# Designing a nanobody against a Nitratireductor Hpt domain-containing protein

Target, an Hpt domain-containing protein from Nitratireductor (possibly one domain of it): MSETIERRLFDLIQLERQTLGDKMLEREVLQLFLQQISDIQTGIAAADDRVRREMAHALAGSARALGAHALADAAARIETGRQEAADLEALIEAARQTRHLVEMRAASS

Starting nanobody, numbered sequentially rather than by an antibody scheme: QVQLVETGGGLVQPGGSLRLSCTASGFTISKYLMTWYRQAPGKQRELVAVISADGSHTNYTDSVRGRFTISRDNTKNMVYLQMNSLKPEDTAVYYCNVILFDSWGQGTQVTVSS

Folding the sequences together gives this model.
């Protein structure tokens, strides 16, 4: 149950495939991803509609590529939806949860 | 506008060699990990090779290790894939990209016929 939720937040098997199991490449990729997440957390609420969609599009793509599916889905809702307050709150919460798992993974390498 | 253009593909015999090139425009590749992917008909795109921003670290999927070499020239904004000892299973469209980007060029077709 908890394992399934964590896999939706950060699929480590997919991460390993995307980094060829190479810890040095993984570290570099995770640091880039952490910066993208941080940019969303600090900037998306203040951005206008066009900028929010661009930020969300970029994040959705990166998150999907790295196995952060819950974050990718939340970003996709901002990218293509009406940008309701609940959608922004969900994106920020997914970013917070995903960041935690990414930081744990980066610390263990 | 951000573009990635792959060239150098072609039809080769098994055991042959090809050198693929990737030209990036609209951004500078020097700060990014660069990758080569390939996609065979009816299959998902798979990662083939990765190279660190300064070129000092590389890695490869097991099926190409020892046969393919990724390299980069940051002054020319280019990435390369030297492919030796080609096999029919290497037949695919090859794409270069930045590892976190989900924006793709047209790719370059490599066909190894036996």
């Amino acid at each position: 149950m908890s394992e399934t939720i964590e896999r939706r937040l950060f699929d480590l098997i997919q991460l390993e495939r995307q980094t060829l199991g190479d810890k040095m490449l993984e570290r570099e990729v995770l640091q880039l991803f952490l910066q993208q997440i941080s940019d969303i957390q600090t900037g998306i609420a203040a951005a206008d509609d066009r900028v929010r969609r661009e930020m969300a599009h970029a994040l959705a793509g990166s998150a999907r590529a790295l196995g952060a599916h819950a974050l990718a889905d939340a970003a996709a809702r901002i990218e293509t939806g009406r940008q309701e307050a609940a959608d922004l709150e969900a994106l920020i919460e997914a970013a917070r949860q995903t960041r935690h798992l990414v930081e744990m993974r980066a610390a263990s390498s | 506008q951000v573009q990635l253009v792959e060239t150098g593909g072609g039809l080769v015999q098994p055991g042959g060699s090809l050198r693929l090139s990737c030209t990036a425009s609209g951004f500078t590749i020097s700060k990014y990990l660069m990758t080569w992917y390939r996609q065979a008909p009816g299959k998902q795109r798979e990662l083939v090779a990765v190279i660190s921003a300064d070129g000092s670290h590389t890695n490869y999927t097991d099926s190409v290790r020892g046969r393919f070499t990724i390299s980069r020239d940051n002054t020319k904004n280019m990435v390369y894939l030297q492919m030796n000892s080609l096999k029919p299973e290497d037949t695919a469209v090859y794409y270069c990209n930045v590892i976190l980007f989900d924006s793709w060029g047209q790719g370059t077709q490599v066909t190894v016929s036996s």

All structures and outcomes here are computed predictions, and none has been checked by experiment.

## CDR1 and the helix around target Glu28

Q: With the starting nanobody as the reference, what does Leu33→Pro + Ile51→Val do?

A: The pair is predicted to boost binding greatly, and this design becomes the reference. In CDR1, Leu33 rests against target Leu25 and Glu28, whereas proline keeps only Glu28. Position 51 in CDR2 makes no lasting contact with either side chain.

Elsewhere, the backbone of binder Ala53 gains a hydrogen bond to target Glu28, binder Leu100 reaches target Val29, and binder Asp102 loses its packing against target Gly61. Proline may shape the loop for a better fit, although the two substitutions cannot be separated here.

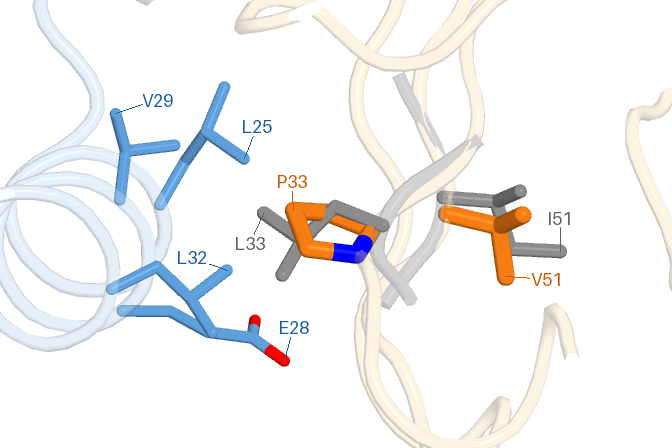
Leu33→Pro + Ile51→Val, with old side chains in gray, new ones in orange, and target Leu25, Glu28, Val29 and Leu32 in blue. These views use one predicted model apiece and draw its polar contacts as dashes; the text counts only contacts that most of the models share.

Q: What follows from Pro33→Met?

A: This substitution is predicted to diminish binding sharply, so proline stays. Methionine adds contacts with target Leu25 and Val29, plus a backbone hydrogen bond to Glu28. Both leucine and methionine touch more of the target than proline does, which suggests that compactness or backbone shape matters more here than reach.

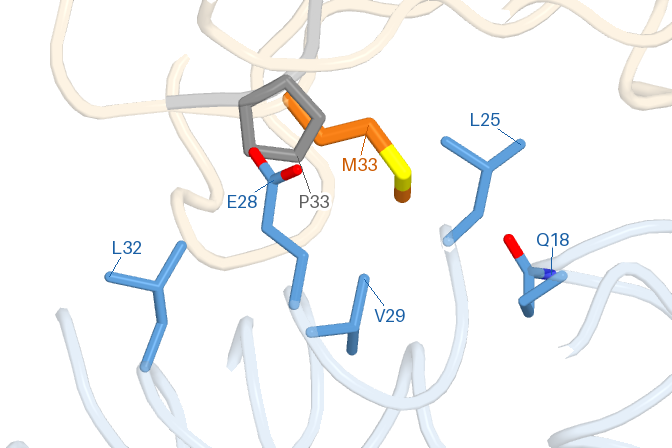
Pro33→Met beside target Leu25, Glu28 and Val29.

## CDR2 and its neighbors, from target Asp22 to Leu32

Q: How does Ala53→Gly + His57→Asn compare with the reference?

A: Predicted binding diminishes, and the pair is dropped. Gly53 preserves the backbone hydrogen bond to target Glu28, and binder Val50 gains contact with target Leu20. Asn57 still hydrogen-bonds to target Asp22 but lacks histidine's packing against Asp22 and Met24. Either the missing ring or glycine's flexibility could be responsible.

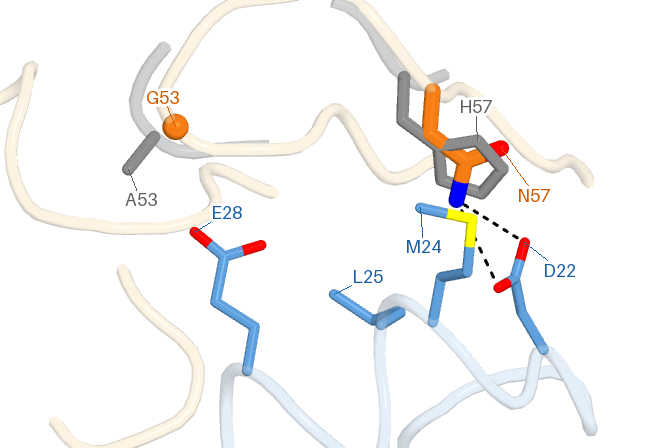
Ala53→Gly + His57→Asn with target Asp22, Met24, Leu25 and Glu28.

Q: What about Ala53→Ser + His57→Tyr?

A: This design is also predicted to diminish binding and is set aside. Ser53 adds a side-chain hydrogen bond to target Glu28, Tyr57 reproduces histidine's contacts with target Asp22 and Met24, and binder Val50 again meets target Leu20. These contacts do not explain the decline.

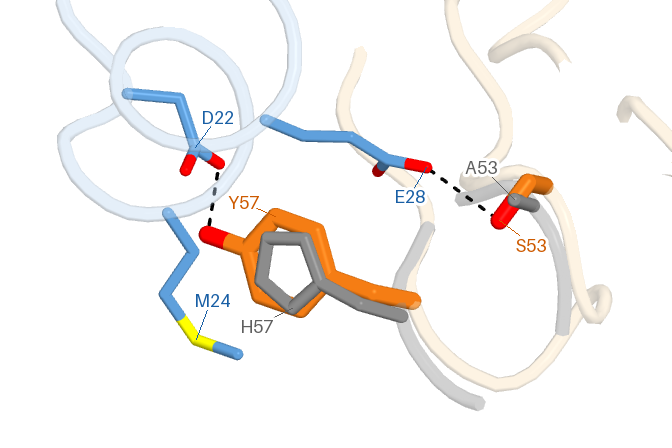
Ala53→Ser + His57→Tyr near target Asp22, Met24 and Glu28.

Q: What is the effect of Tyr32→Ile + Ser52→Ala?

A: Together they are predicted to diminish binding greatly, and neither is kept. In CDR1, Tyr32 lies against target Leu32, which isoleucine only grazes. In CDR2, Ser52 brushes target Glu28, and alanine brushes both Leu25 and Glu28. Binder Val50 gains target Leu20. Losing the broad aromatic surface may be costly, but so may losing serine's hydroxyl.

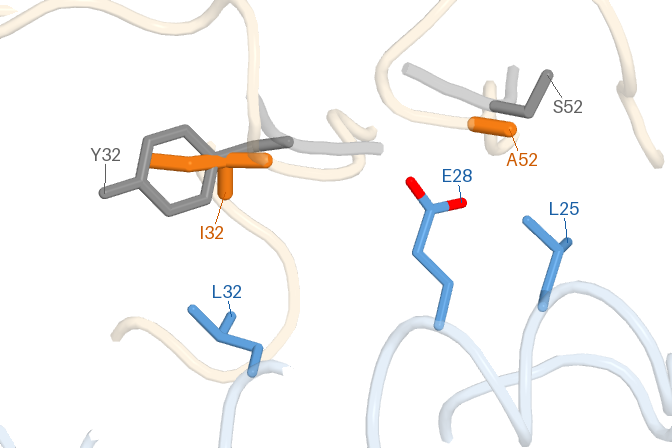
Tyr32→Ile + Ser52→Ala with target Leu25, Glu28 and Leu32.

Q: How does His57→Trp fare?

A: Tryptophan is predicted to diminish binding steeply, so histidine remains. The larger ring lies against target Met24, Leu25 and Glu28 and hydrogen-bonds to Glu28, but it gives up Asp22. Binder Ala53 also loses its backbone bond to target Glu28. The added bulk appears to displace polar contacts worth more than their replacements.

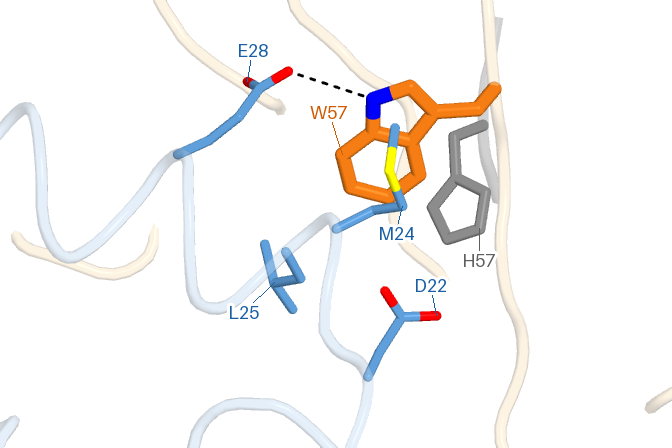
His57→Trp beside target Asp22, Met24, Leu25 and Glu28.

Q: And His57→Tyr on its own?

A: Modelled binding diminishes, and the reference stands. Tyrosine holds on to target Met24 but here loses both the hydrogen bond and the packing with Asp22, while binder Leu100 gains a bond between its backbone and that of target Ser62. The design with Ser53 and Tyr57 keeps Asp22 and still declines, so histidine's size and fit may matter beyond that bond.

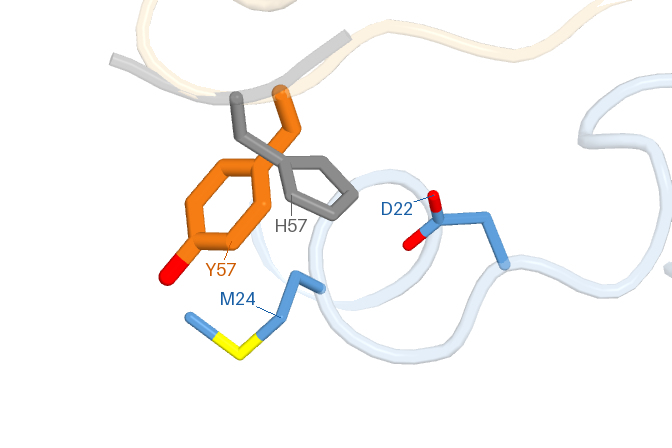
His57→Tyr with target Asp22 and Met24.

## CDR3 near target Ser62 and Leu66, with the adjoining loops

Q: What does Val50→Thr + Leu100→Gln do?

A: Predicted binding is essentially unchanged, and the reference stays. In CDR2, threonine resembles valine in shape and keeps the contact with target Leu25. In CDR3, Gln100 retains target Val29, Ser62 and Leu66 but loses Leu32, and its backbone now bonds to the backbone of Ser62. Unless the substitutions offset each other, position 100 does not seem to need a hydrophobic side chain.

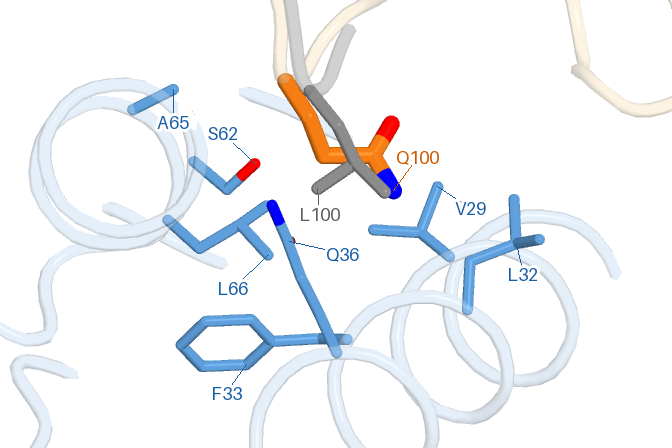
Leu100→Gln among target Val29, Leu32, Ser62 and Leu66.

Q: What happens with His57→Tyr + Ile99→Tyr?

A: The combination is predicted to diminish binding severely and is discarded. Tyr57 keeps target Asp22 but loses Met24. In CDR3, Ile99 rests on target Val29, while tyrosine also reaches Gln18 and Leu66 and hydrogen-bonds to the backbones of Gln18 and Thr19. A large polar ring may suit this mostly aliphatic patch poorly, though His57→Tyr is already unfavorable alone.

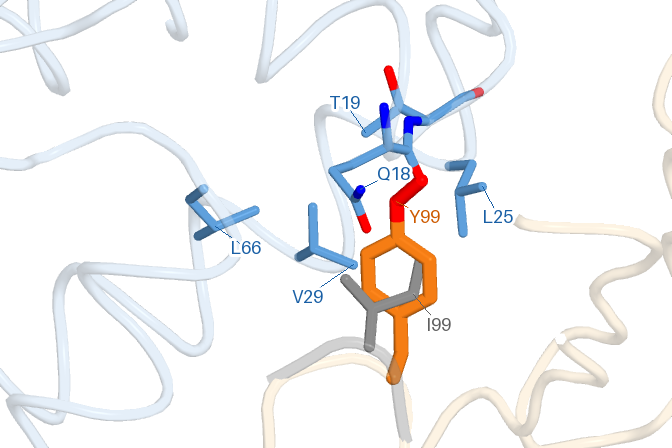
Ile99→Tyr with target Gln18, Thr19, Val29 and Leu66.

Q: How does Leu100→Gly compare?

A: Glycine is predicted to boost binding, making this design the new reference. Leucine contacts target Val29, Leu32, Ser62 and Leu66 and bonds to Ser62 through its backbone. Glycine merely skims target Gly61, Ser62 and Ala65, so the contacts alone do not account for the gain. Removing the side chain may relieve crowding or allow a backbone turn that other residues resist.

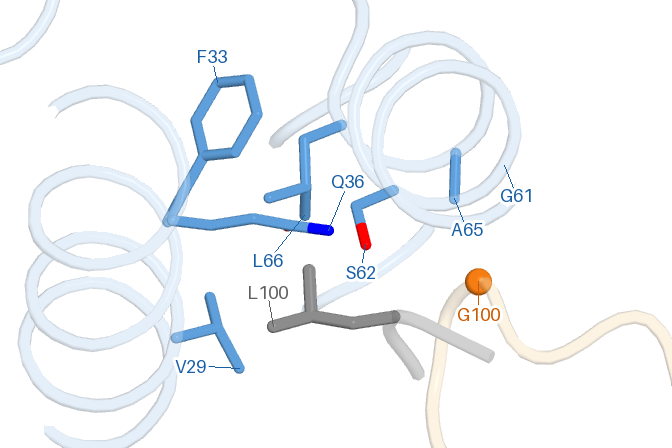
Leu100→Gly near target Val29, Gly61, Ser62, Ala65 and Leu66.

Q: What comes of Lys31→Arg + Gly100→Ser?

A: They are predicted to diminish binding, and neither carries forward. In CDR1, lysine and arginine alike only graze target Leu32. Ser100 settles against target Ser62 and forms backbone hydrogen bonds with it. The decline despite those bonds fits a preference for glycine, although arginine may contribute.

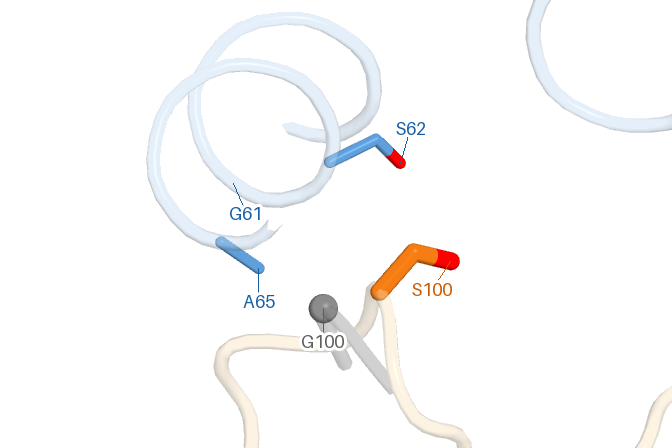
Gly100→Ser beside target Gly61, Ser62 and Ala65.

Q: What does Asp54→Ser do in CDR2?

A: It leaves predicted binding about level and is not adopted. Neither residue keeps in touch with the target, which probably explains why removing the charge matters so little.

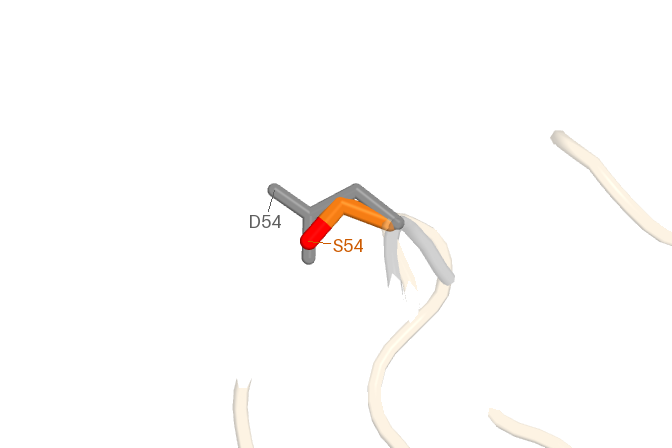
Asp54→Ser, with no target residue close enough to be drawn.

Q: How does Tyr32→Gly + Ile99→Val fare?

A: Predicted binding diminishes greatly, so the reference holds. Tyr32 now only skims target Leu32, as does glycine. Ile99 lightly touches target Gln18, Val29, Ala65 and Leu66, whereas valine sits firmly against Val29. Hydrogen bonds also appear from binder framework Tyr37 to target Gln18, and from the binder's Gly100 backbone to target Ser62.

These gains leave the result unexplained. Both designs lacking Tyr32 do very poorly, hinting that it supports CDR1, but neither isolates it.

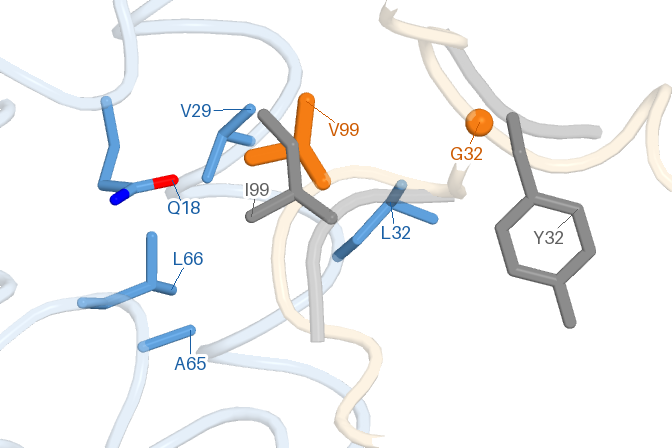
Tyr32→Gly + Ile99→Val with target Gln18, Val29, Leu32 and Leu66.

## The loops around target Leu25 and Leu66

Q: What is the effect of Thr28→Ser + Val50→Met?

A: This design is predicted to boost binding and takes over as the reference. Binder position 28 in CDR1 has no stable contact before or after. Met50, like valine, lies against target Leu25, and binder Ile99 now packs against target Leu66. The longer, flexible methionine may fill this hydrophobic region better, but a contribution from Ser28 cannot be excluded.

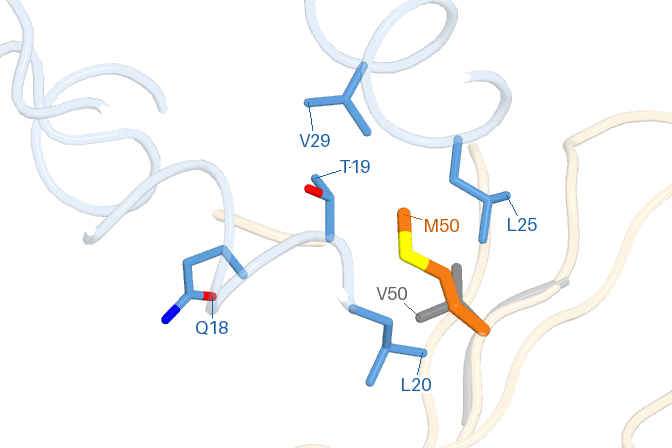
Val50→Met among target Gln18, Thr19, Leu20, Leu25 and Val29.

Q: What happens with Ile99→Asp + Gly100→Pro?

A: The pair is predicted to diminish binding sharply and is dropped. Asp99 loses target Leu66 and only brushes Gln18, Val29 and Leu32. Pro100 recovers the contacts seen with Leu100, and binder Tyr37 hydrogen-bonds to target Gln18. Plausible costs are a charge placed among hydrophobic residues and a rigid ring replacing flexible glycine.

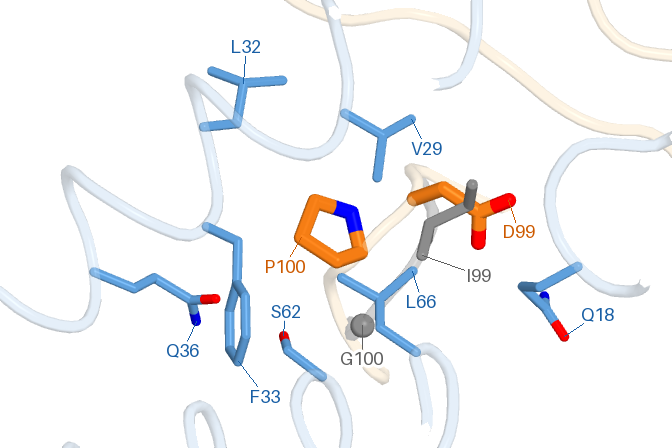
Ile99→Asp + Gly100→Pro near target Val29, Leu32, Ser62 and Leu66, with the old binder laid onto the new pose.

Q: How does Ser52→Thr + Asn59→Ser compare?

A: Predicted binding holds roughly steady, and the reference is retained. In CDR2, Thr52 firms up serine's faint contacts with target Leu25 and Glu28, while binder Met50 gains target Thr19 and Leu20. Ser59 touches and hydrogen-bonds to target Asp22 just as asparagine does, suggesting that either small polar residue can serve.

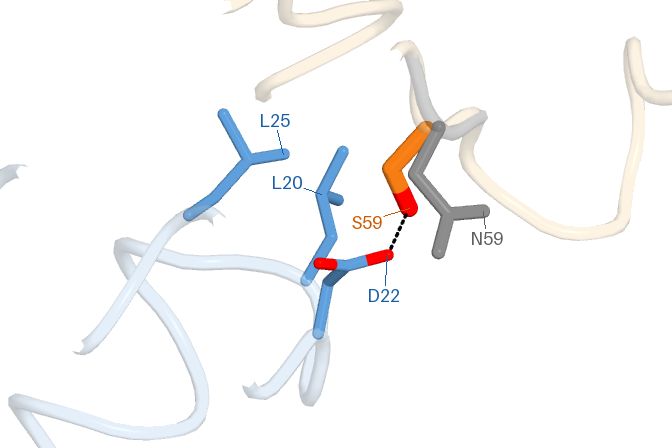
Asn59→Ser with target Leu20, Asp22 and Leu25.

Q: What does Ser52→Pro + Asp102→Trp do?

A: These substitutions are predicted to diminish binding greatly and are not kept. Pro52 meets target Met24 in place of Leu25 and Glu28. In CDR3, Asp102 grazes the target's His57, but tryptophan finds no stable partner.

The whole nanobody shifts: its Tyr32, Pro33 and framework Leu47 gain packing with target Leu32, Leu25 and Thr19, respectively, while its His57 and Asn59 lose packing with target Leu25 and Asp22. Proline may distort CDR2, though either substitution could drive the movement.

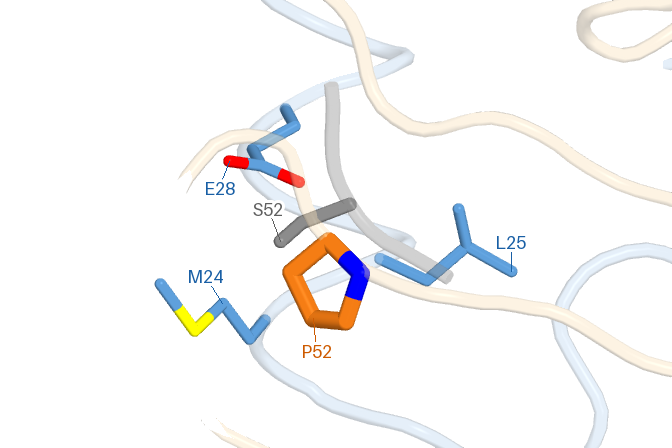
Ser52→Pro beside target Met24, Leu25 and Glu28.

## The whole interface

The best design carries Thr28→Ser + Leu33→Pro + Val50→Met + Ile51→Val + Leu100→Gly, which together are predicted to boost binding greatly over the start. Its interface is modelled with confidence.

Its sequence is: QVQLVETGGGLVQPGGSLRLSCTASGFSISKYPMTWYRQAPGKQRELVAMVSADGSHTNYTDSVRGRFTISRDNTKNMVYLQMNSLKPEDTAVYYCNVIGFDSWGQGTQVTVSS

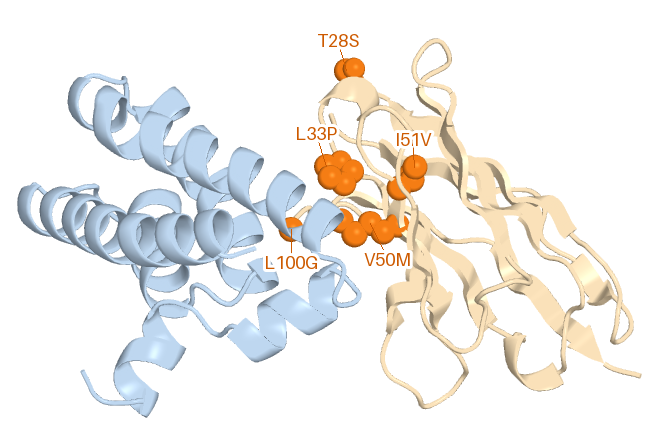
The final complex, with the target in pale blue, the binder in pale orange and side chains that differ from the start as orange spheres.

The predictions favor a binder that covers the target's leucines with nonaromatic hydrophobic side chains: Leu47 on target Leu20, Met50 on target Leu25 and Ile99 on target Leu66. They also favor hydrogen bonds to its acidic residues. Target Asp22 pairs with binder His57 and a small polar residue at 59, while target Glu28 accepts a bond from the backbone of binder Ala53 and lies against Pro33.

Loop shape appears to matter too, with the predictions preferring proline at binder position 33 and glycine at 100 over residues that touch more of the target. They argue against methionine at 33 and larger rings at 57. Less certainly, because the evidence comes from paired substitutions, they discourage removing Tyr32, placing a charge or an aromatic ring at 99, and combining Pro52 with Trp102.